Q: What are the starting sequences?

A: The target, a probable 4-carboxymuconolactone decarboxylase, or possibly one domain of it: MEHINQFEKGLENRKKVLGASHVEKSWASADEFNRPMQKLVTEYCWGEIWGDDTLPFKTRSMLNLAMLTAMSQHHELAAHVKGALTNGVTKDEIRAVLMQASVYCGVPLALAAFRVASQAISAYEADAAKA

The binder, a nanobody: QVQLVESGGGLVQAGGSLRLSCAASGFTFSSYVMWWYRQAPGKEREWVAAIFSSGSSAWYADSVKGRFTISRDNAKNTVYLQMNSLKPEDTAVYYCNVDFGYRGRRLEEYWGQGTQVTVSA

The predicted pose of the binder on its target:
């Protein structure tokens, strides 16, 4: 079978979705303890899973918003809201995802996610206005 | 058998330059990302630079960005680290590394023996 370098594919996908600066910072902070996790995230998550075109990046971003809301992973949620906007997810679609999460995961989790998403959207829009 | 052999280390004054080489064998060199790491006495090993399999893209640790340049020659199965504007803080053993990624139940990677770089004040 073809020996596709999933690490390189994953690194490129992660940069497209979350931005080159985010990826560089994540690797710059890696140490011997967490380096295996960074490799797993880059190669398997971003290379194999995100690189499977059965679902487009836009759809995958919306799935992540729902799951990160459910798990109260707010730092990752903020990054993925920005990634979702880059992938063409609209502000209205982000709202719809979080509204659906309120029904299936609970209103308090969704309220917290709305606060995080509002801040991330504002930061994203502010950065785009400076470009 | 995978082998990585570093060379080019030595003693140099601050502000000087060195070029490290890593000769690779035992695998399809042109298919993999190549890495440089370093370890100073009493410190944990830290990554320095990496270069894509084709040589098309490279990235660097913040501490060396702008001063170090990684390159590769896939015809010679060799990766290089050009180190400019060297500082005493760059003193370390420098290691070449290849990472084959996840193979079944474990990550598979190989290291060279290292080459000493000493930067005097």
């Amino acid at each position: 079978m073809e020996h596709i370098n999933q690490f390189e594919k994953g690194l490129e996908n992660r940069k497209k979705v979350l931005g080159a600066s985010h990826v560089e910072k994540s690797w710059a902070s890696a140490d011997e303890f967490n380096r295996p996790m960074q490799k797993l995230v880059t190669e398997y998550c971003w290379g194999e899973i995100w690189g499977d075109d059965t679902l487009p990046f836009k759809t995958r971003s919306m799935l992540n918003l729902a799951m990160l809301t459910a798990m109260s992973q707010h730092h990752e949620l903020a990054a993925h809201v920005k990634g979702a906007l880059t992938n063409g997810v609209t502000k209205d679609e982000i709202r719809a995802v979080l509204m659906q999460a309120s029904v299936y995961c609970g209103v308090p989790l969704a309220l917290a996610a709305f606060r995080v998403a509002s801040q991330a959207i504002s930061a994203y829009e502010a950065d785009a206005a400076k470009a | 058998q995978v082998q990585l052999v570093e060379s080019g280390g030595g003693l140099v004054q601050a502000g000087g330059s060195l070029r490290l080489s890593c000769a690779a064998s035992g695998f399809t060199f042109s298919s993999y990302v190549m890495w440089w790491y370093r370890q100073a006495p009493g410190k944990e090993r830290e990554w320095v630079a990496a270069i894509f399999s084709s040589g098309s893209s490279a990235w660097y640790a913040d501490s060396v960005k702008g001063r170090f340049t990684i390159s590769r020659d896939n015809a010679k199965n060799t990766v290089y680290l050009q180190m400019n504007s060297l500082k005493p803080e760059d003193t370390a053993v420098y290691y070449c590394n290849v990472d084959f990624g996840y193979r079944g139940r474990r990550l598979e990677e190989y290291w060279g023996q290292g080459t000493q770089v000493t930067v005097s004040a």

Q: Where is the site?

A: It spans the target's N-terminal residues, helical stretches around F7, W27 and K39, and a loop at D31 and E32. Both chains are numbered sequentially, without antibody numbering. Every structure and effect on binding here is a model's prediction, untested by assay. Each mutant is compared with the template, the best design so far.

Q: Is the binder's L107I mutant a weaker or stronger predicted partner?

A: Weaker, it appears. The substitution moves a side-chain branch in CDR3, but neither design docks convincingly, so contacts offer no explanation.

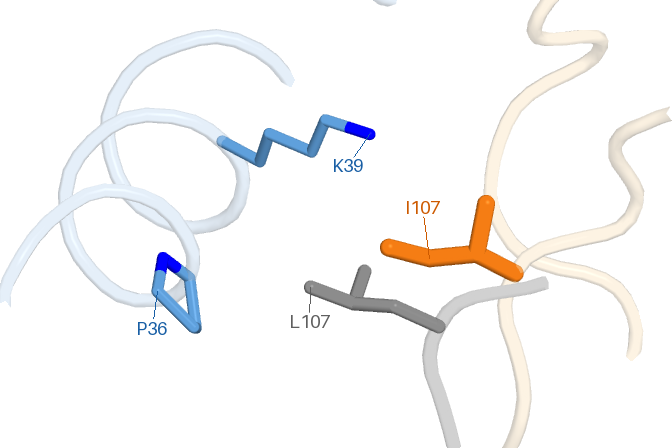
L107I near target P36 and K39, with the old side chain gray, the new one orange and target residues blue. Throughout, dashed lines are the polar contacts of just the one model drawn; the text counts only contacts that most of the models share.

Q: Tag the prediction for Y32R, F52L, W59Y and G101L together: better, worse or tie?

A: Better, and this becomes the template. A defined pose emerges. In CDR2, L52 rests against target E8 and E12, while Y59 meets target L11, V23 and E24 and hydrogen-bonds to E12. CDR3's L101 lies against target K39, and CDR1's R32 grazes target E8. The added leucine surface and tyrosine hydroxyl may help, but no substitution can be credited alone.

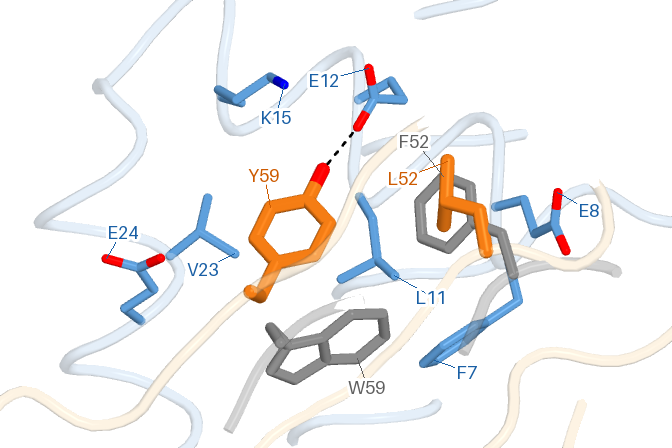
W59Y and F52L beside target E8, L11, E12, V23 and E24.

Q: Does combining L52D, S57R, Y59R and R103N enhance predicted affinity?

A: No, it is greatly diminished, and docking becomes uncertain. Aspartate replaces a leucine lying against acidic target E8 and E12, inviting repulsion. The Y59 ring and R103's salt bridge to target E48 also go, while S57 had little contact to lose. The blame could be shared.

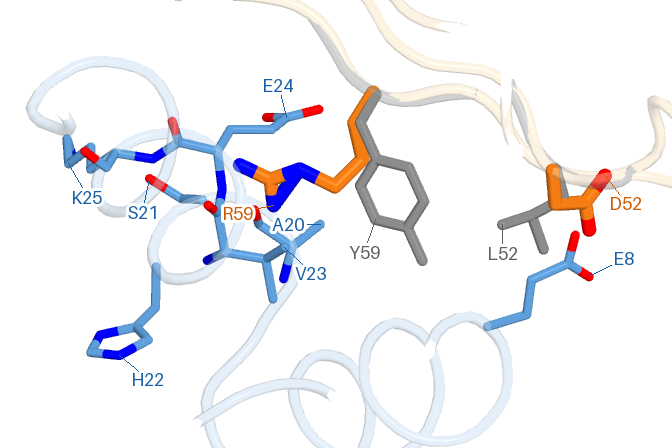
Y59R and L52D overlaid on the template's pose, near target E8, V23 and E24.

Q: Which way does predicted affinity move with F100Y?

A: Downward. Neither ring at this CDR3 position touches the target consistently, but binder R103 loses its salt bridge to target E48. The hydroxyl may act indirectly through the loop.

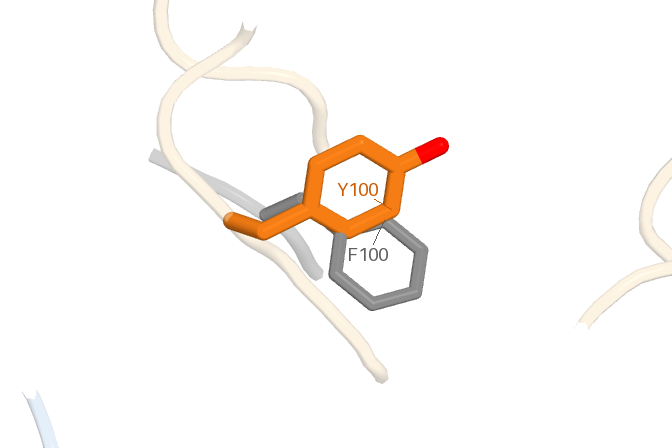
F100Y, with no target residue close enough to draw.

Q: With Y59W, D99S, R105I and E109D, would modelled binding suffer?

A: Yes, severely, and no reliable pose remains. The template's Y59 hydrogen-bonds to target E12, while its D99 and E109 form salt bridges with target K39 and R35. R105 has no lasting contact. Several polar interactions change at once, so the cause is unresolved.

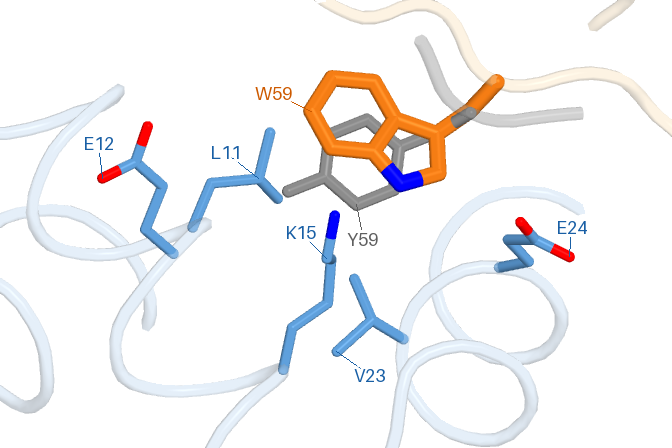
Y59W among target L11, E12, K15, V23 and E24.

Q: Should S31L, L52H, S57N and R103K go into affinity maturation together?

A: No; they are predicted to undermine binding badly, leaving the pose undefined. The serines only brush the target, so losing L52's packing or altering R103's salt bridge to target E48 may matter more, though larger side chains could also crowd the interface.

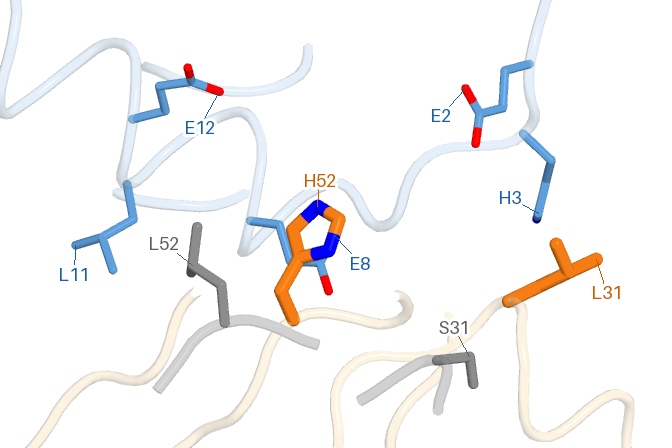
L52H and S31L with target E2, H3, E8, L11 and E12.

Q: Is D99S alone a weaker or stronger predicted partner?

A: Much stronger, it appears, and it becomes the template. This CDR3 residue trades its salt bridge with target K39 for a hydrogen bond, and the pose shifts. Binder W35 now meets K39, binder R32 hydrogen-bonds to target N5, and framework E44 bonds to the backbone of target E32. CDR2 gives up contacts with target E12. The small, neutral serine perhaps permits a better overall fit, worth more than the salt bridge.

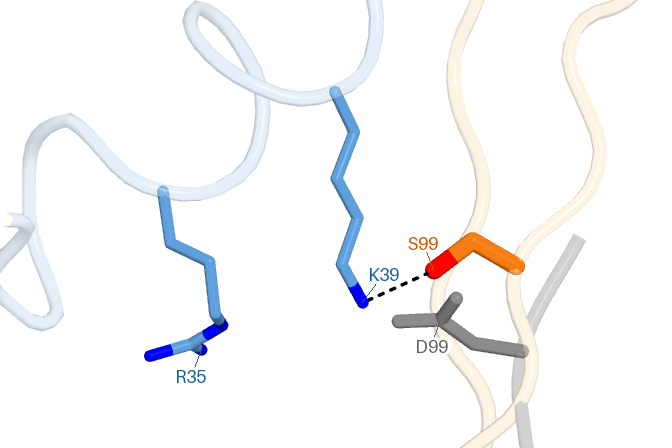
D99S beside target R35 and K39.

Q: Better, worse or tie for L107Y, as modelled?

A: Worse. Leucine sits against target P36, K39 and L40, whereas tyrosine misses L40. The pose moves, losing the contacts just gained by binder R32, W35 and E44, despite new ones elsewhere. The ring may be too bulky here.

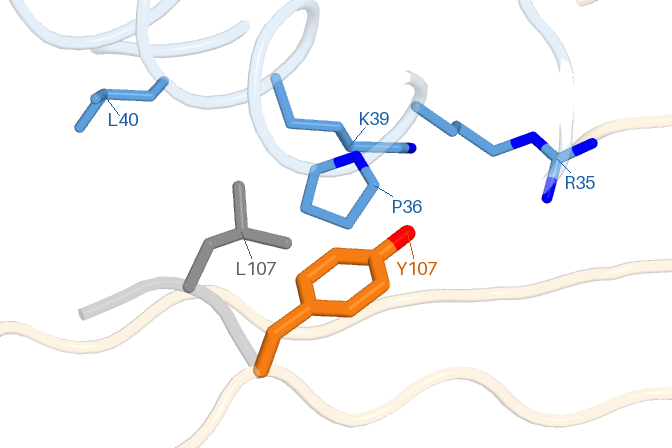
L107Y beside target R35, P36, K39 and L40.

Q: Does L107R enhance predicted affinity?

A: No, it falls sharply, and the binder has no dependable placement. Arginine plausibly suits the nonpolar P36 and L40 of the target poorly, and brings positive charge near target R35 and K39.

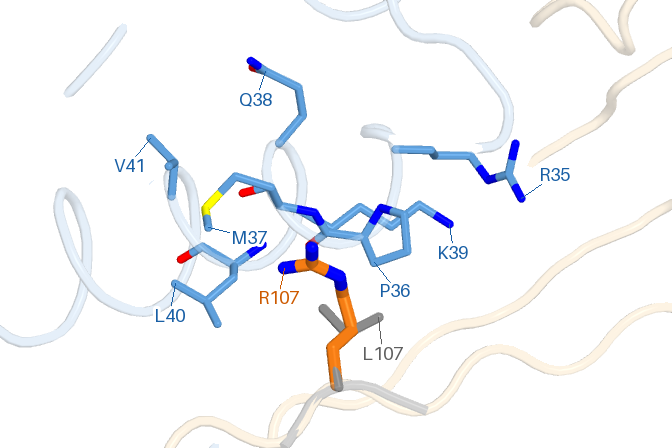
L107R overlaid on the template's pose, near target R35, P36, K39 and L40.

Q: Where does L101F take predicted affinity?

A: Steeply downward. In this template, L101 nestles among target I4, L40, E43 and Y44, with a backbone-to-backbone hydrogen bond to I4. Phenylalanine keeps only L40 and E43, and binder R32 and W35 lose their hold on target N5 and K39. Hydrophobicity alone seems insufficient; leucine's shape probably lets the backbones meet.

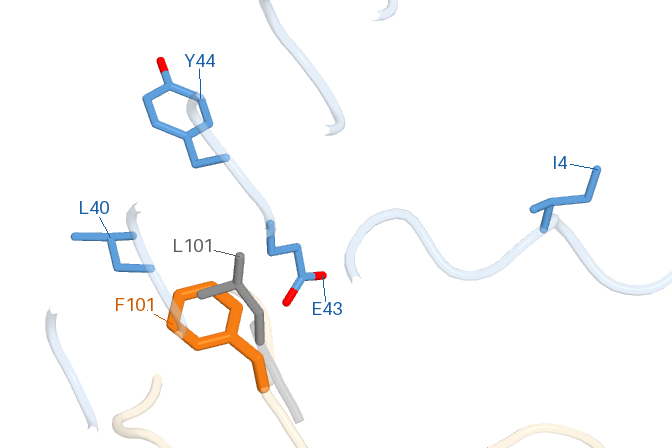
L101F among target I4, L40, E43 and Y44.

Q: Would R32L, L52Y, S99Y and F100L together hurt modelled binding?

A: Yes, greatly, with no credible docking left. The side chains that hydrogen-bond to target N5 and K39 are replaced, as are those resting against target E8, L11 and H3. Tyrosine may overfill position 99, but that effect is not isolated.

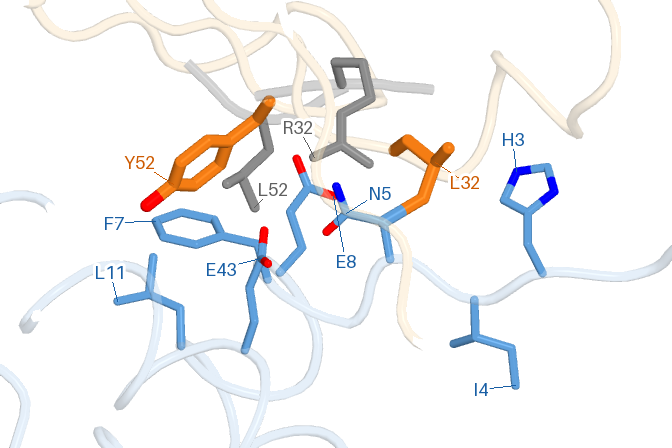
L52Y and R32L near target N5, F7, E8 and L11.

Q: Should the set R32S, W35V, Y102H and R105G be taken forward?

A: No; it is expected to weaken binding. All are smaller residues, and the pose shifts. S32 lacks the bond to target N5. V35 only skims target W27, where tryptophan also reached F7 and K39. H102 loses tyrosine's contact with target M1, E2 and H3, and G105 leaves target Y44. Lost contact surface is a plausible cause.

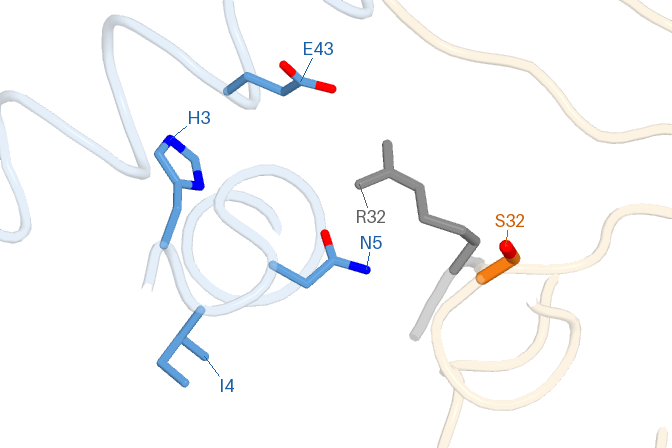
R32S near target H3, I4, N5 and E43.

Q: On the current template, is F100Y a weaker or stronger predicted partner?

A: Stronger, it appears, so it is carried forward. Both rings lie against target H3, and the gains come elsewhere: binder S31 makes a backbone hydrogen bond to target N5, and R103 pairs backbones with target E2. Binder L52 and Y102 lose some packing. The hydroxyl may again act through the loop, with a different result now that D99S has changed the pose.

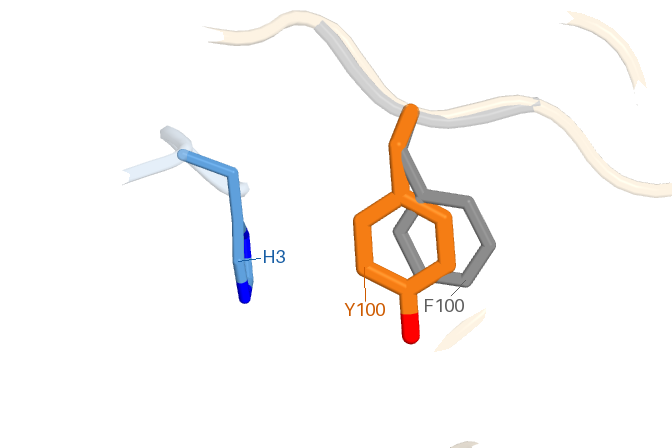
F100Y beside target H3.

Q: How would you tag the prediction for L101E?

A: Far worse. Glutamate loses the backbone bond to target I4 and the packing with I4, L40 and Y44. In a shifted pose, it lies against target K39 and E43. Placing an acid in a largely nonpolar niche, beside the like charge of E43, is probably costly.

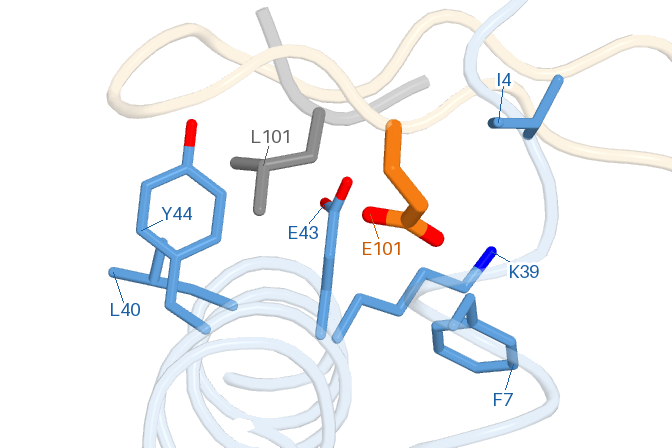
L101E among target I4, K39, L40, E43 and Y44.

Q: Is predicted affinity enhanced by R32V, S99D, L101F and L107D together?

A: No, it is much diminished, and the pose is unresolved. S99 only grazes target K39 by now, but aspartate there and phenylalanine at 101 each fared poorly in earlier comparisons. Valine cannot reproduce R32's bond to target N5, and D107 puts charge beside target P36. Any of these could contribute.

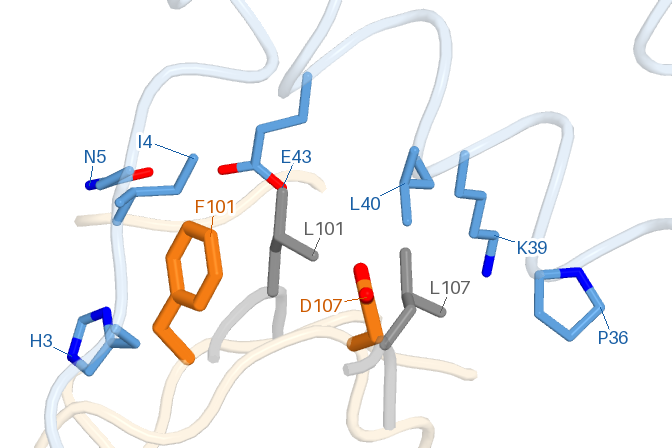
L101F and L107D overlaid on the template's pose, near target I4, P36, K39, L40 and E43.

Q: Which direction does predicted affinity take with W35I?

A: Sharply downward, with no trustworthy pose. This CDR1 tryptophan spans target F7, W27 and K39. Isoleucine, though hydrophobic, probably cannot cover that breadth, consistent with valine's sparse contact earlier.

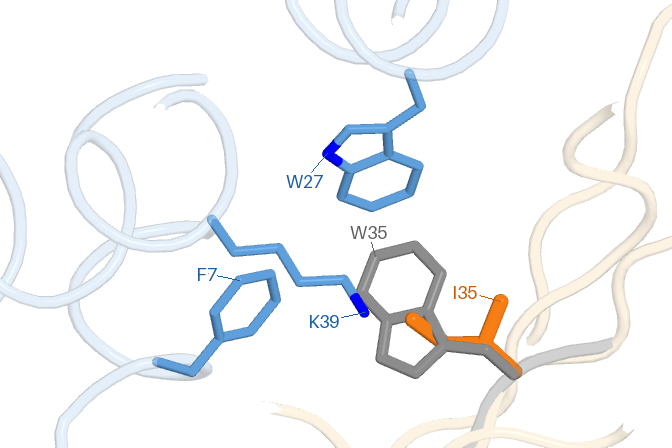
W35I overlaid on the template's pose, near target F7, W27 and K39.

Q: Which design comes out best overall?

A: The one carrying Y32R, F52L, W59Y, D99S, F100Y and G101L: QVQLVESGGGLVQAGGSLRLSCAASGFTFSSRVMWWYRQAPGKEREWVAAILSSGSSAYYADSVKGRFTISRDNAKNTVYLQMNSLKPEDTAVYYCNVSYLYRGRRLEEYWGQGTQVTVSA

It is predicted to bind far better than the start, though its modelled interface is only moderately certain.

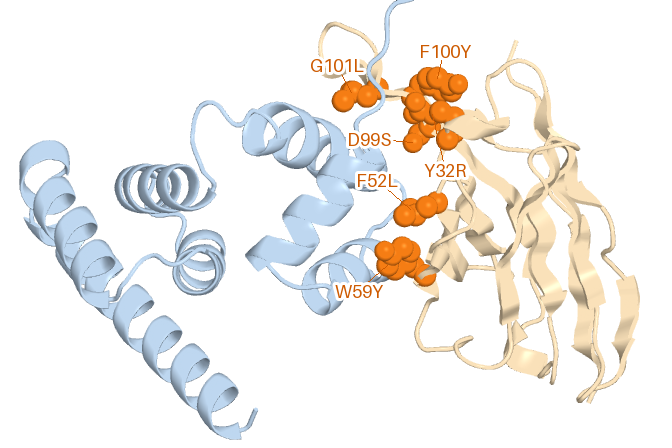
The final complex, with the target pale blue, the binder pale orange and side chains that differ from the start as orange spheres.

Q: What does this target want from a binder?

A: The predictions favor closely fitted nonpolar side chains: leucine at 101 among target I4, L40 and Y44, leucine at 107 against target P36 and K39, and tryptophan at 35 across target F7, W27 and K39. They prefer serine to aspartate at 99 and, in the resulting pose, tyrosine at 100 beside target H3, with CDR3 bonding to the target's N-terminal backbone.

Supporting contacts, never tested singly, include binder R32 with target N5, L52 with target E8, Y59 with target L11, K15 and W27, and E109 with target R35 and K39. The predictions argue against aromatic rings or the charges tried at 101 and 107, against shrinking binder W35, and against assuming that a salt bridge always helps.